# Side-chain changes in a nanobody directed at a nucleotidyltransferase family protein

The target was a nucleotidyltransferase family protein from Rhizobiaceae.

Target sequence: MNRMEALIERRAETRHKTASARAERILEDARKHGVEMRIIGSLAKRSFHLHSDVDLLVSGPVDPARRLFIERLVAGHMRGTDIPYDLIFEADMTAGRVQELLDGCV

Starting nanobody sequence: EVQLVESGGGLVQAGGSLRLFCAASGFTFSRADFAWLRQAPGKRREWVAYILTSGFTLYADSVRDRFTISRDNAKNTVSLQMNSLKPEDTAIYFCAATESRWIVNVGDQDALDHWGQGTQVTVSS

A model of the two together, with the target as the first chain:
Amino acid sequence: MNRMEALIERRAETRHKTASARAERILEDARKHGVEMRIIGSLAKRSFHLHSDVDLLVSGPVDPARRLFIERLVAGHMRGTDIPYDLIFEADMTAGRVQELLDGCV
Amino acid sequence: EVQLVESGGGLVQAGGSLRLFCAASGFTFSRADFAWLRQAPGKRREWVAYILTSGFTLYADSVRDRFTISRDNAKNTVSLQMNSLKPEDTAIYFCAATESRWIVNVGDQDALDHWGQGTQVTVSS
Repeated sequence: MNRMEALIERRAETRHKTASARAERILEDARKHGVEMRIIGSLAKRSFHLHSDVDLLVSGPVDPARRLFIERLVAGHMRGTDIPYDLIFEADMTAGRVQELLDGCV
Repeated sequence: EVQLVESGGGLVQAGGSLRLFCAASGFTFSRADFAWLRQAPGKRREWVAYILTSGFTLYADSVRDRFTISRDNAKNTVSLQMNSLKPEDTAIYFCAATESRWIVNVGDQDALDHWGQGTQVTVSS
């Protein structure tokens, strides 16, 4: 492995560790407020790269006020990381769409 | 100690129905995802149905519209209603669970933390 490849891998690993730590804090903070969330996508599959997003699935029904609360909570935890994220609500999807998302093969 | 105990297996004619049950203890039932998996003779174990803590259900294509997974948080049980049974549904059926909030892939059996011993389902022609 050449020097450039080693630097890229080290940076990706650091971003993965940061993303994982922030995602876990988000999940714990959300649970304290009665919101169940899951970590999915490349972060869950351990294929997290320099350009990967943190993908979070919010379980259950959400009204507009709770949705705004969750958006602010996640944004606060991700502030300063420069790691992009997607906040995905189960309530916005059909059962078939959720299965495609969680199967990872679609 | 964590236990998953399957019951309800048996011999049934093709076209018939069975209901499997999984009794769970030793962990917080409402915080776990549950799966039913099956292993036919000479085949690899495959997932059949999955139910999230939210109550969302997912099914393998081979059993969609014939099988229904459900959970009862009050009784700490998961069930699998199997209708329109075919000889190819013959297998040992396992209940499994995970408390992880990381979802790698619903078909990833390595993500399941707890396993039952299995119950035999035999579908005769």

All structures and effects on binding described here were predicted by computation, not observed in experiments.

1. The starting nanobody, as the first template, received L58W in CDR2 and I103E in CDR3. Leu58 had rested against the target's Gln99 and Leu102, while Ile103 had touched target Arg38, Ile40 and Leu102 and paired its backbone with Ile39. The changes were predicted to diminish binding greatly, and the nanobody could not be placed reliably. A charge in a largely nonpolar site may have been costly, as may the bulk of tryptophan.

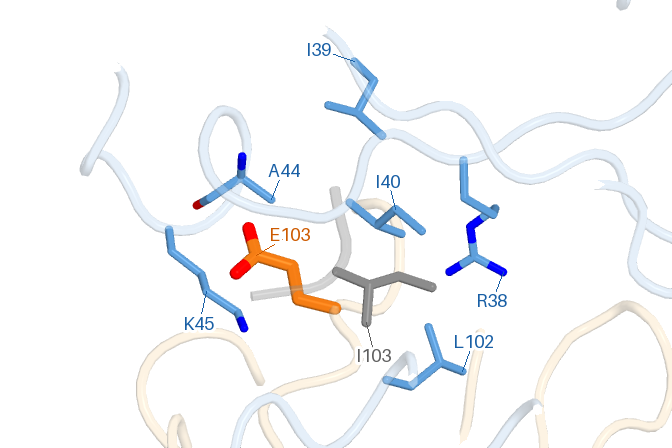
I103E, overlaid on the template's pose, with the old side chain gray, the new one orange and target residues, including Arg38, Ile40 and Leu102, blue. Here and below, any dashes link polar atoms that lie close in one sampled model; only those that persist from model to model count as bonds in the text.

2. The next design combined S100W and R101H in CDR3. Ser100 had only grazed target Arg38. Arg101 had lain against target Leu27 and Arg31, hydrogen-bonded to the backbones of Leu27 and Ile39, and formed a salt bridge with Glu36. The modelled interaction became much weaker, with no dependable arrangement of the partners. One or both rings may have fitted poorly where the loop met the target's strand.

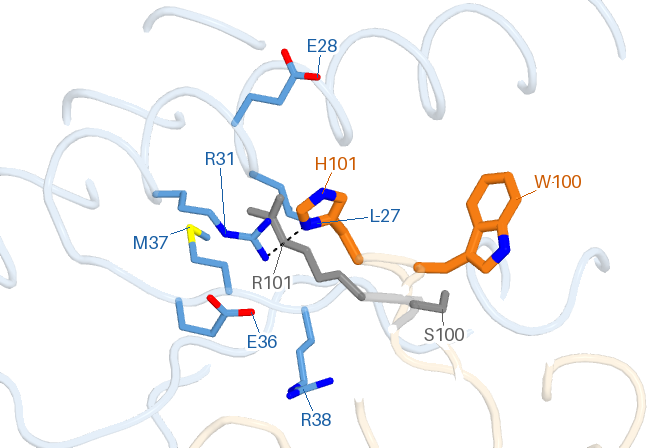
S100W and R101H near target Leu27, Arg31, Glu36 and Arg38.

3. S54I was paired with R101Q. Ser54 in CDR2 had hydrogen-bonded to target Glu90, and Arg101 had contacted target Leu27, Arg31, Glu36 and Ile39. The predicted effect was strongly negative, leaving the new contacts uncertain. Isoleucine has no hydroxyl to offer Glu90, a plausible cost that could not be separated from the effect of glutamine.

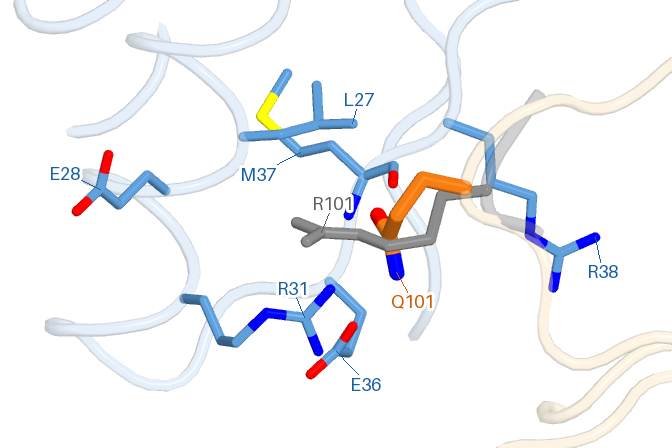
R101Q beside target Leu27, Arg31 and Glu36.

4. S54T and Y59R altered the serine bonded to target Glu90 and a CDR2 tyrosine whose backbone bonded to target Gln99. This design was predicted to be highly damaging and gave no trustworthy complex. Threonine retains a hydroxyl, so the trouble may have come from its extra methyl group, or from arginine unsettling the nanobody's backbone near target Gln99.

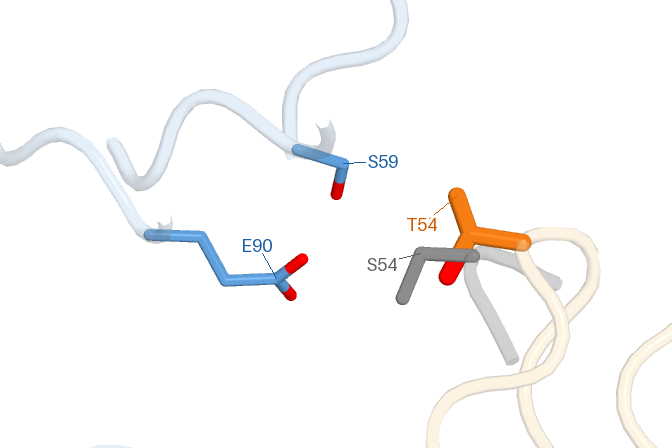
S54T with target Ser59 and Glu90.

5. R101D and W102E placed adjacent acidic residues in CDR3. Arg101 had formed the salt bridge with target Glu36, while Trp102 had nestled among target Ser20, Glu24, Ile39, Leu43 and Ala44, hydrogen-bonding to Glu24. Predicted binding fell sharply, and no clear binding geometry emerged. Glutamate would probably leave the tryptophan's pocket underfilled and repel Glu24, although this design alone could not apportion the loss.

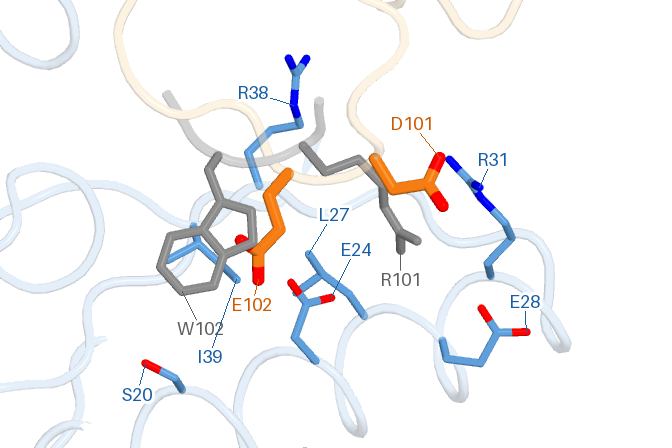
R101D and W102E overlaid on the template's pose, with target Glu24, Leu27, Arg31 and Ile39.

6. Farther along CDR3 came V104I and N105V. Val104 had leaned on target Lys45, and Asn105 had hydrogen-bonded to the backbone of target Asp103. The pair was predicted to diminish binding severely, and its contacts could not be assigned. A branched, nonpolar side chain may have suited position 105 poorly, though Ile104 could also have contributed.

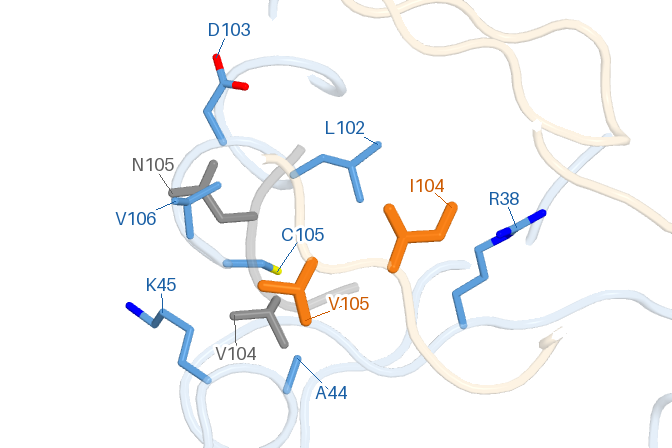
V104I and N105V near target Lys45, Leu102 and Asp103.

7. S100Y and I103D replaced the serine that brushed target Arg38 and the isoleucine lying against target Arg38, Ile40 and Leu102. The modelled interaction was far weaker, without a reliable structure. As in design 1, an acid at position 103 probably sacrificed nonpolar packing, but the large ring at position 100 was another possible cause.

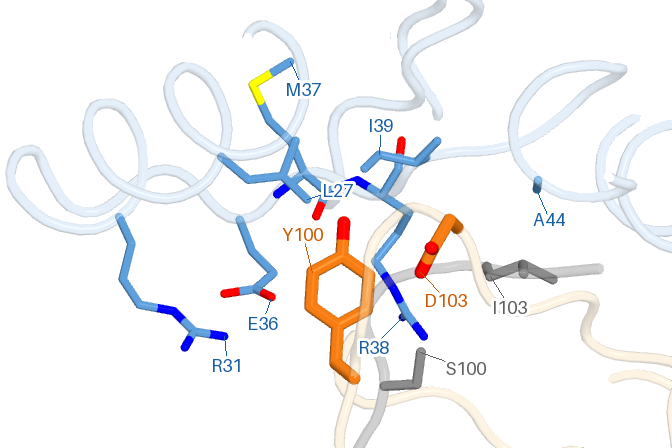
S100Y and I103D overlaid on the template's pose, with target Glu36, Arg38, Ile39 and Ala44.

8. F56M and V104R were made together, still on the starting sequence. Phe56 in CDR2 had covered target Glu90, Ala95 and Val98, and Val104 had touched target Lys45. The combination was predicted to boost binding and became the template. Met56 kept the same partners, while Arg104 reached target Ala44 as well as Lys45, despite approaching the positive Arg46. The nanobody's Ile103 lost contact with target Ile40. Flexible methionine may have fitted its patch better, or arginine's long stem may have added useful packing.

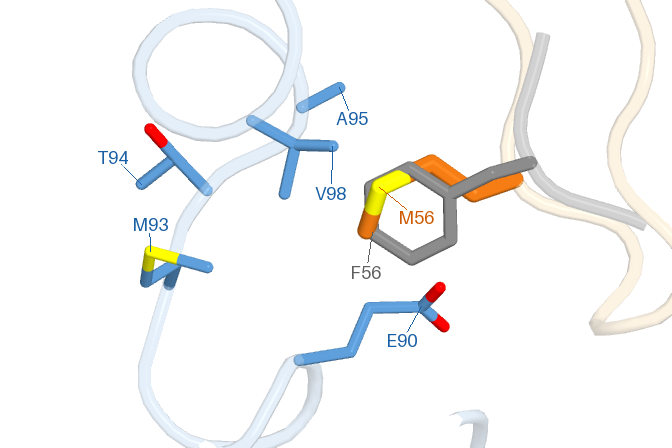
F56M with target Glu90, Ala95 and Val98.

9. The new template received W102R and N105I, replacing the tryptophan in the pocket around target Ile39 and Leu43 and the asparagine bonded to target Asp103. The predicted effect was heavily negative, and the complex was poorly defined. Arginine probably substituted badly for a broad aromatic ring, and position 105 again carried a branched side chain, so either could have been responsible.

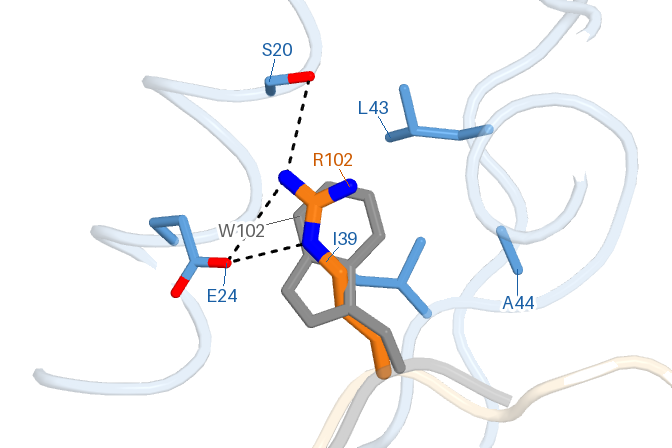
W102R among target Ser20, Glu24, Ile39, Leu43 and Ala44.

10. N105A alone removed the amide that had hydrogen-bonded to the backbone of target Asp103. The modelled interaction grew stronger, and the change was carried forward. Ala105 made only glancing contact with target Leu102. Elsewhere, the nanobody's Ile103 regained target Ile40, and its Arg31 stopped packing against the target's own Arg31. The hydrogen bond thus appeared dispensable, and a smaller residue may have let the loop settle more comfortably.

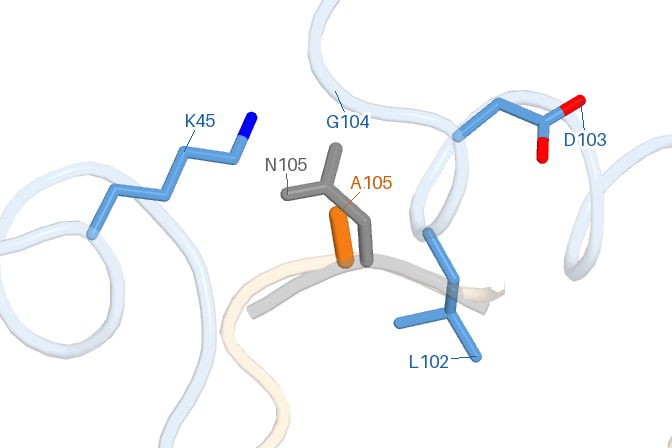
N105A near target Lys45, Leu102 and Asp103.

11. R31W replaced the CDR1 arginine that sat near the similarly charged Arg31 of the target. It was predicted to be tolerated, with binding about the same, and was not retained. Trp31 scarcely reached the target arginine. Since removing the charge brought no clear benefit, any repulsion there was probably minor.

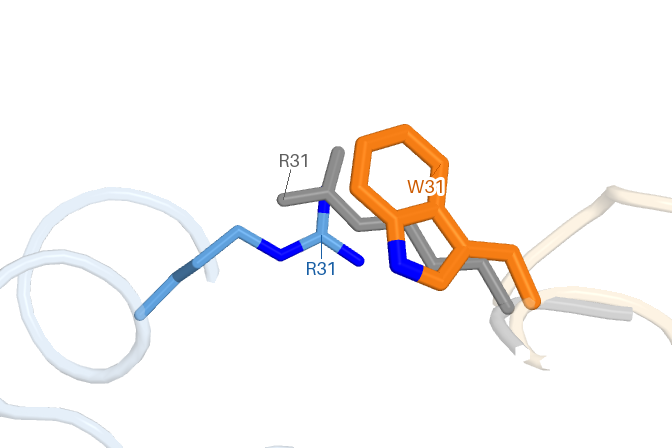
The nanobody change R31W beside target Arg31.

12. D33E lengthened by one methylene the CDR1 side chain that formed a salt bridge with target Arg38. This single change was predicted to be very damaging, and no convincing placement remained. Because the charge was preserved, the result suggested that the position depended on aspartate's short reach and precise geometry.

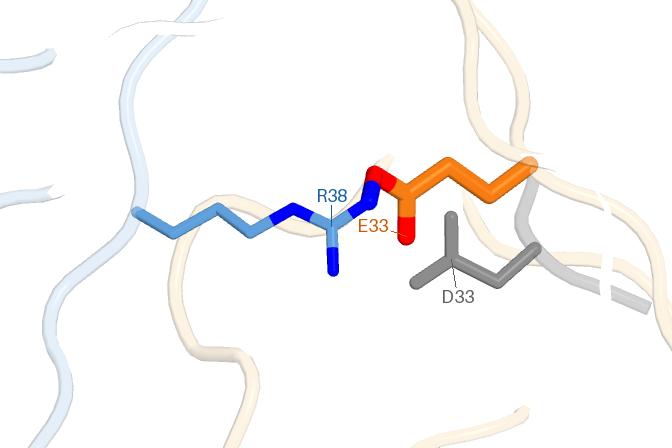
D33E with target Arg38.

13. Y59L was combined with A105L. The backbone of Tyr59 had bonded to target Gln99, and Ala105 had lightly touched target Leu102. Predicted binding dropped steeply, leaving no contacts that could be trusted. Leucine may have been too large for position 105, or the tyrosine ring may have been needed to support CDR2.

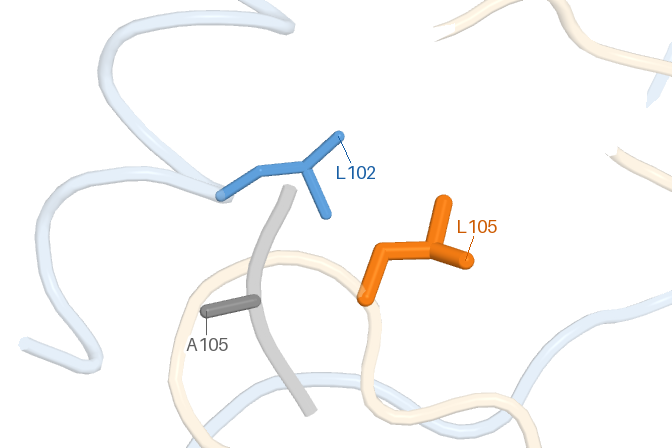
A105L beside target Leu102.

14. A105I, by itself, enlarged the alanine next to target Leu102. The modelled interaction weakened greatly, and the nanobody's position became uncertain. Here the loss belonged to position 105 alone. Together with the earlier valine, isoleucine and leucine designs, it suggested that branched hydrocarbon side chains crowded or distorted this part of the loop.

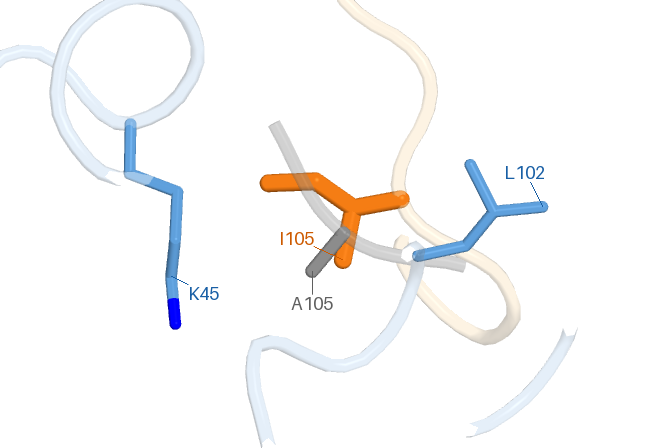
A105I with target Lys45 and Leu102.

15. D33M and R101K changed the aspartate paired with target Arg38 and the arginine that lay along target Leu27 and Arg31 and bonded through its backbone to Arg38 and Ile39. A large negative effect was predicted, with no well-defined complex. Methionine cannot form a salt bridge, and design 12 had shown position 33 to be sensitive, so it was the likelier cause, although lysine was not tested alone.

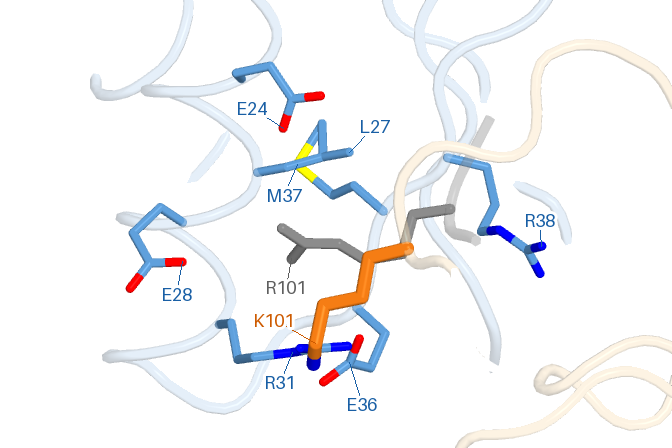
R101K overlaid on the template's pose, with target Leu27, Arg31, Glu36 and Arg38.

16. T57A and S100N were introduced together. Thr57 in CDR2 had just reached target Ala95, and in this template Ser100 made a backbone hydrogen bond to target Arg38. The pair was predicted to be advantageous and entered the template. Ala57 and Asn100 only skimmed those same partners. The nanobody's Leu58 gained contact with target Ala95 and its Arg31 again met target Arg31, while its Ile103 lost target Ile40. These contacts did not clearly explain the gain, which may have reflected small shifts of the loops.

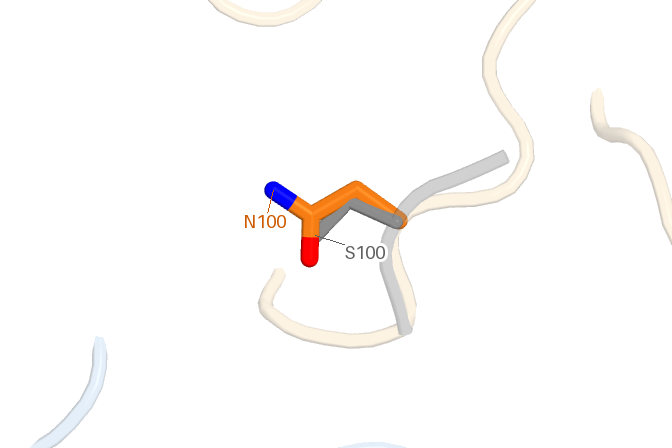
The nanobody change S100N, with no target residue near enough to be drawn.

17. L58N and Y59R altered neighbours in CDR2. Leu58 had packed against target Ala95 and Gln99, and the backbone of Tyr59 had bonded to Gln99. The changes were predicted to diminish binding drastically, and no reliable interface was obtained. Polar asparagine may have lost the leucine's fit against the helix, though Arg59 had also accompanied a large loss in design 4.

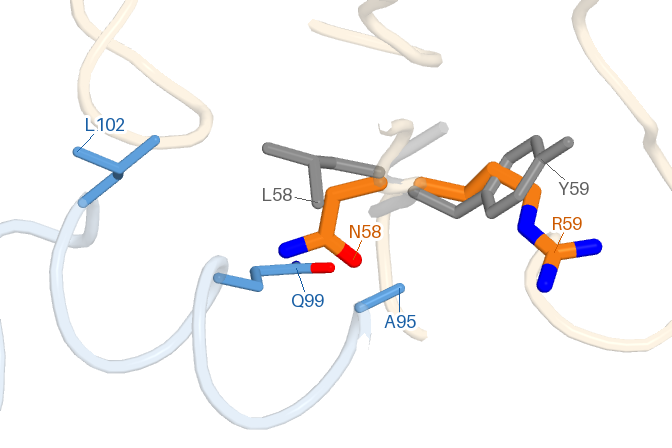
L58N and Y59R overlaid on the template's pose, with target Ala95, Gln99 and Leu102.

18. R101D reversed the charge of the arginine that touched target Leu27 and Arg31 and bonded to the backbones of Leu27 and Ile39. The predicted effect was roughly neutral, and the template was kept. Asp101 preserved the Leu27 packing and the backbone pairing with Ile39. It gained a salt bridge with target Arg31 and a backbone bond to Arg38, but lay near the negative Glu36. The nanobody's Leu52, Asn100 and Ile103 gained interactions with target Leu102, Arg38 and Ile40, respectively, while its Thr53 lost a hydrogen bond to Arg38. With target neighbours of both signs, either charge probably met offsetting attraction and repulsion. This pointed to W102E as the main liability in design 5, although the templates differed.

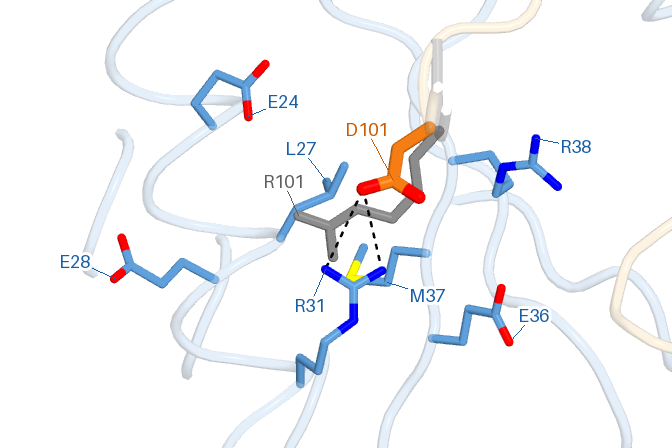
R101D with target Leu27, Arg31, Glu36 and Arg38.

Design 16 was the best overall. It carried F56M, T57A, S100N, V104R and N105A, had a confidently modelled interface, and was predicted to bind far more strongly than the starting nanobody.

Final sequence: EVQLVESGGGLVQAGGSLRLFCAASGFTFSRADFAWLRQAPGKRREWVAYILTSGMALYADSVRDRFTISRDNAKNTVSLQMNSLKPEDTAIYFCAATENRWIRAVGDQDALDHWGQGTQVTVSS

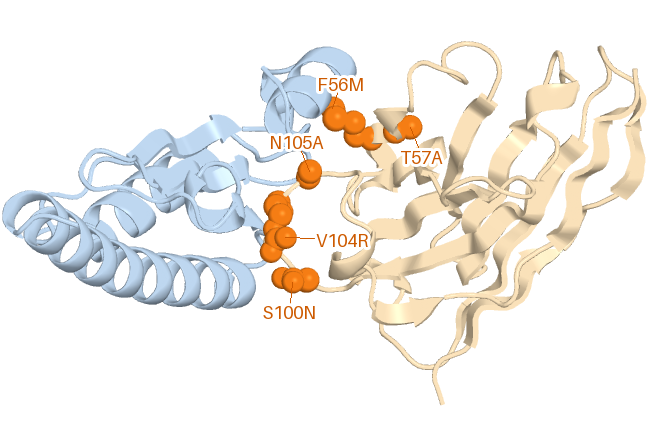
The final complex, with the target pale blue, the nanobody pale orange and side chains that differ from the start as orange spheres.

The predictions favored a CDR3 that paired its backbone with target Ile39 through positions 101 and 103, filled the adjoining pocket with Trp102, and laid nonpolar Ile103 against target Arg38 and Leu102. They preferred a small alanine at position 105 and, in CDR1, a short aspartate at position 33 facing target Arg38. Position 101 accepted arginine or aspartate, and position 31 arginine or tryptophan.

In CDR2, the favored arrangement had Ser54 bonded to target Glu90, Met56 and Leu58 packed around target Ala95, and the backbone of Tyr59 bonded to target Gln99. Met56 with Arg104, and Ala57 with Asn100, were supported only as pairs. The predictions argued most directly against lengthening Asp33 or placing isoleucine at position 105. Less directly, through paired changes, they also discouraged charged residues at 102, acids at 103, large rings at 100, valine or leucine at 105, and the tested replacements of Ser54, Leu58 and Tyr59.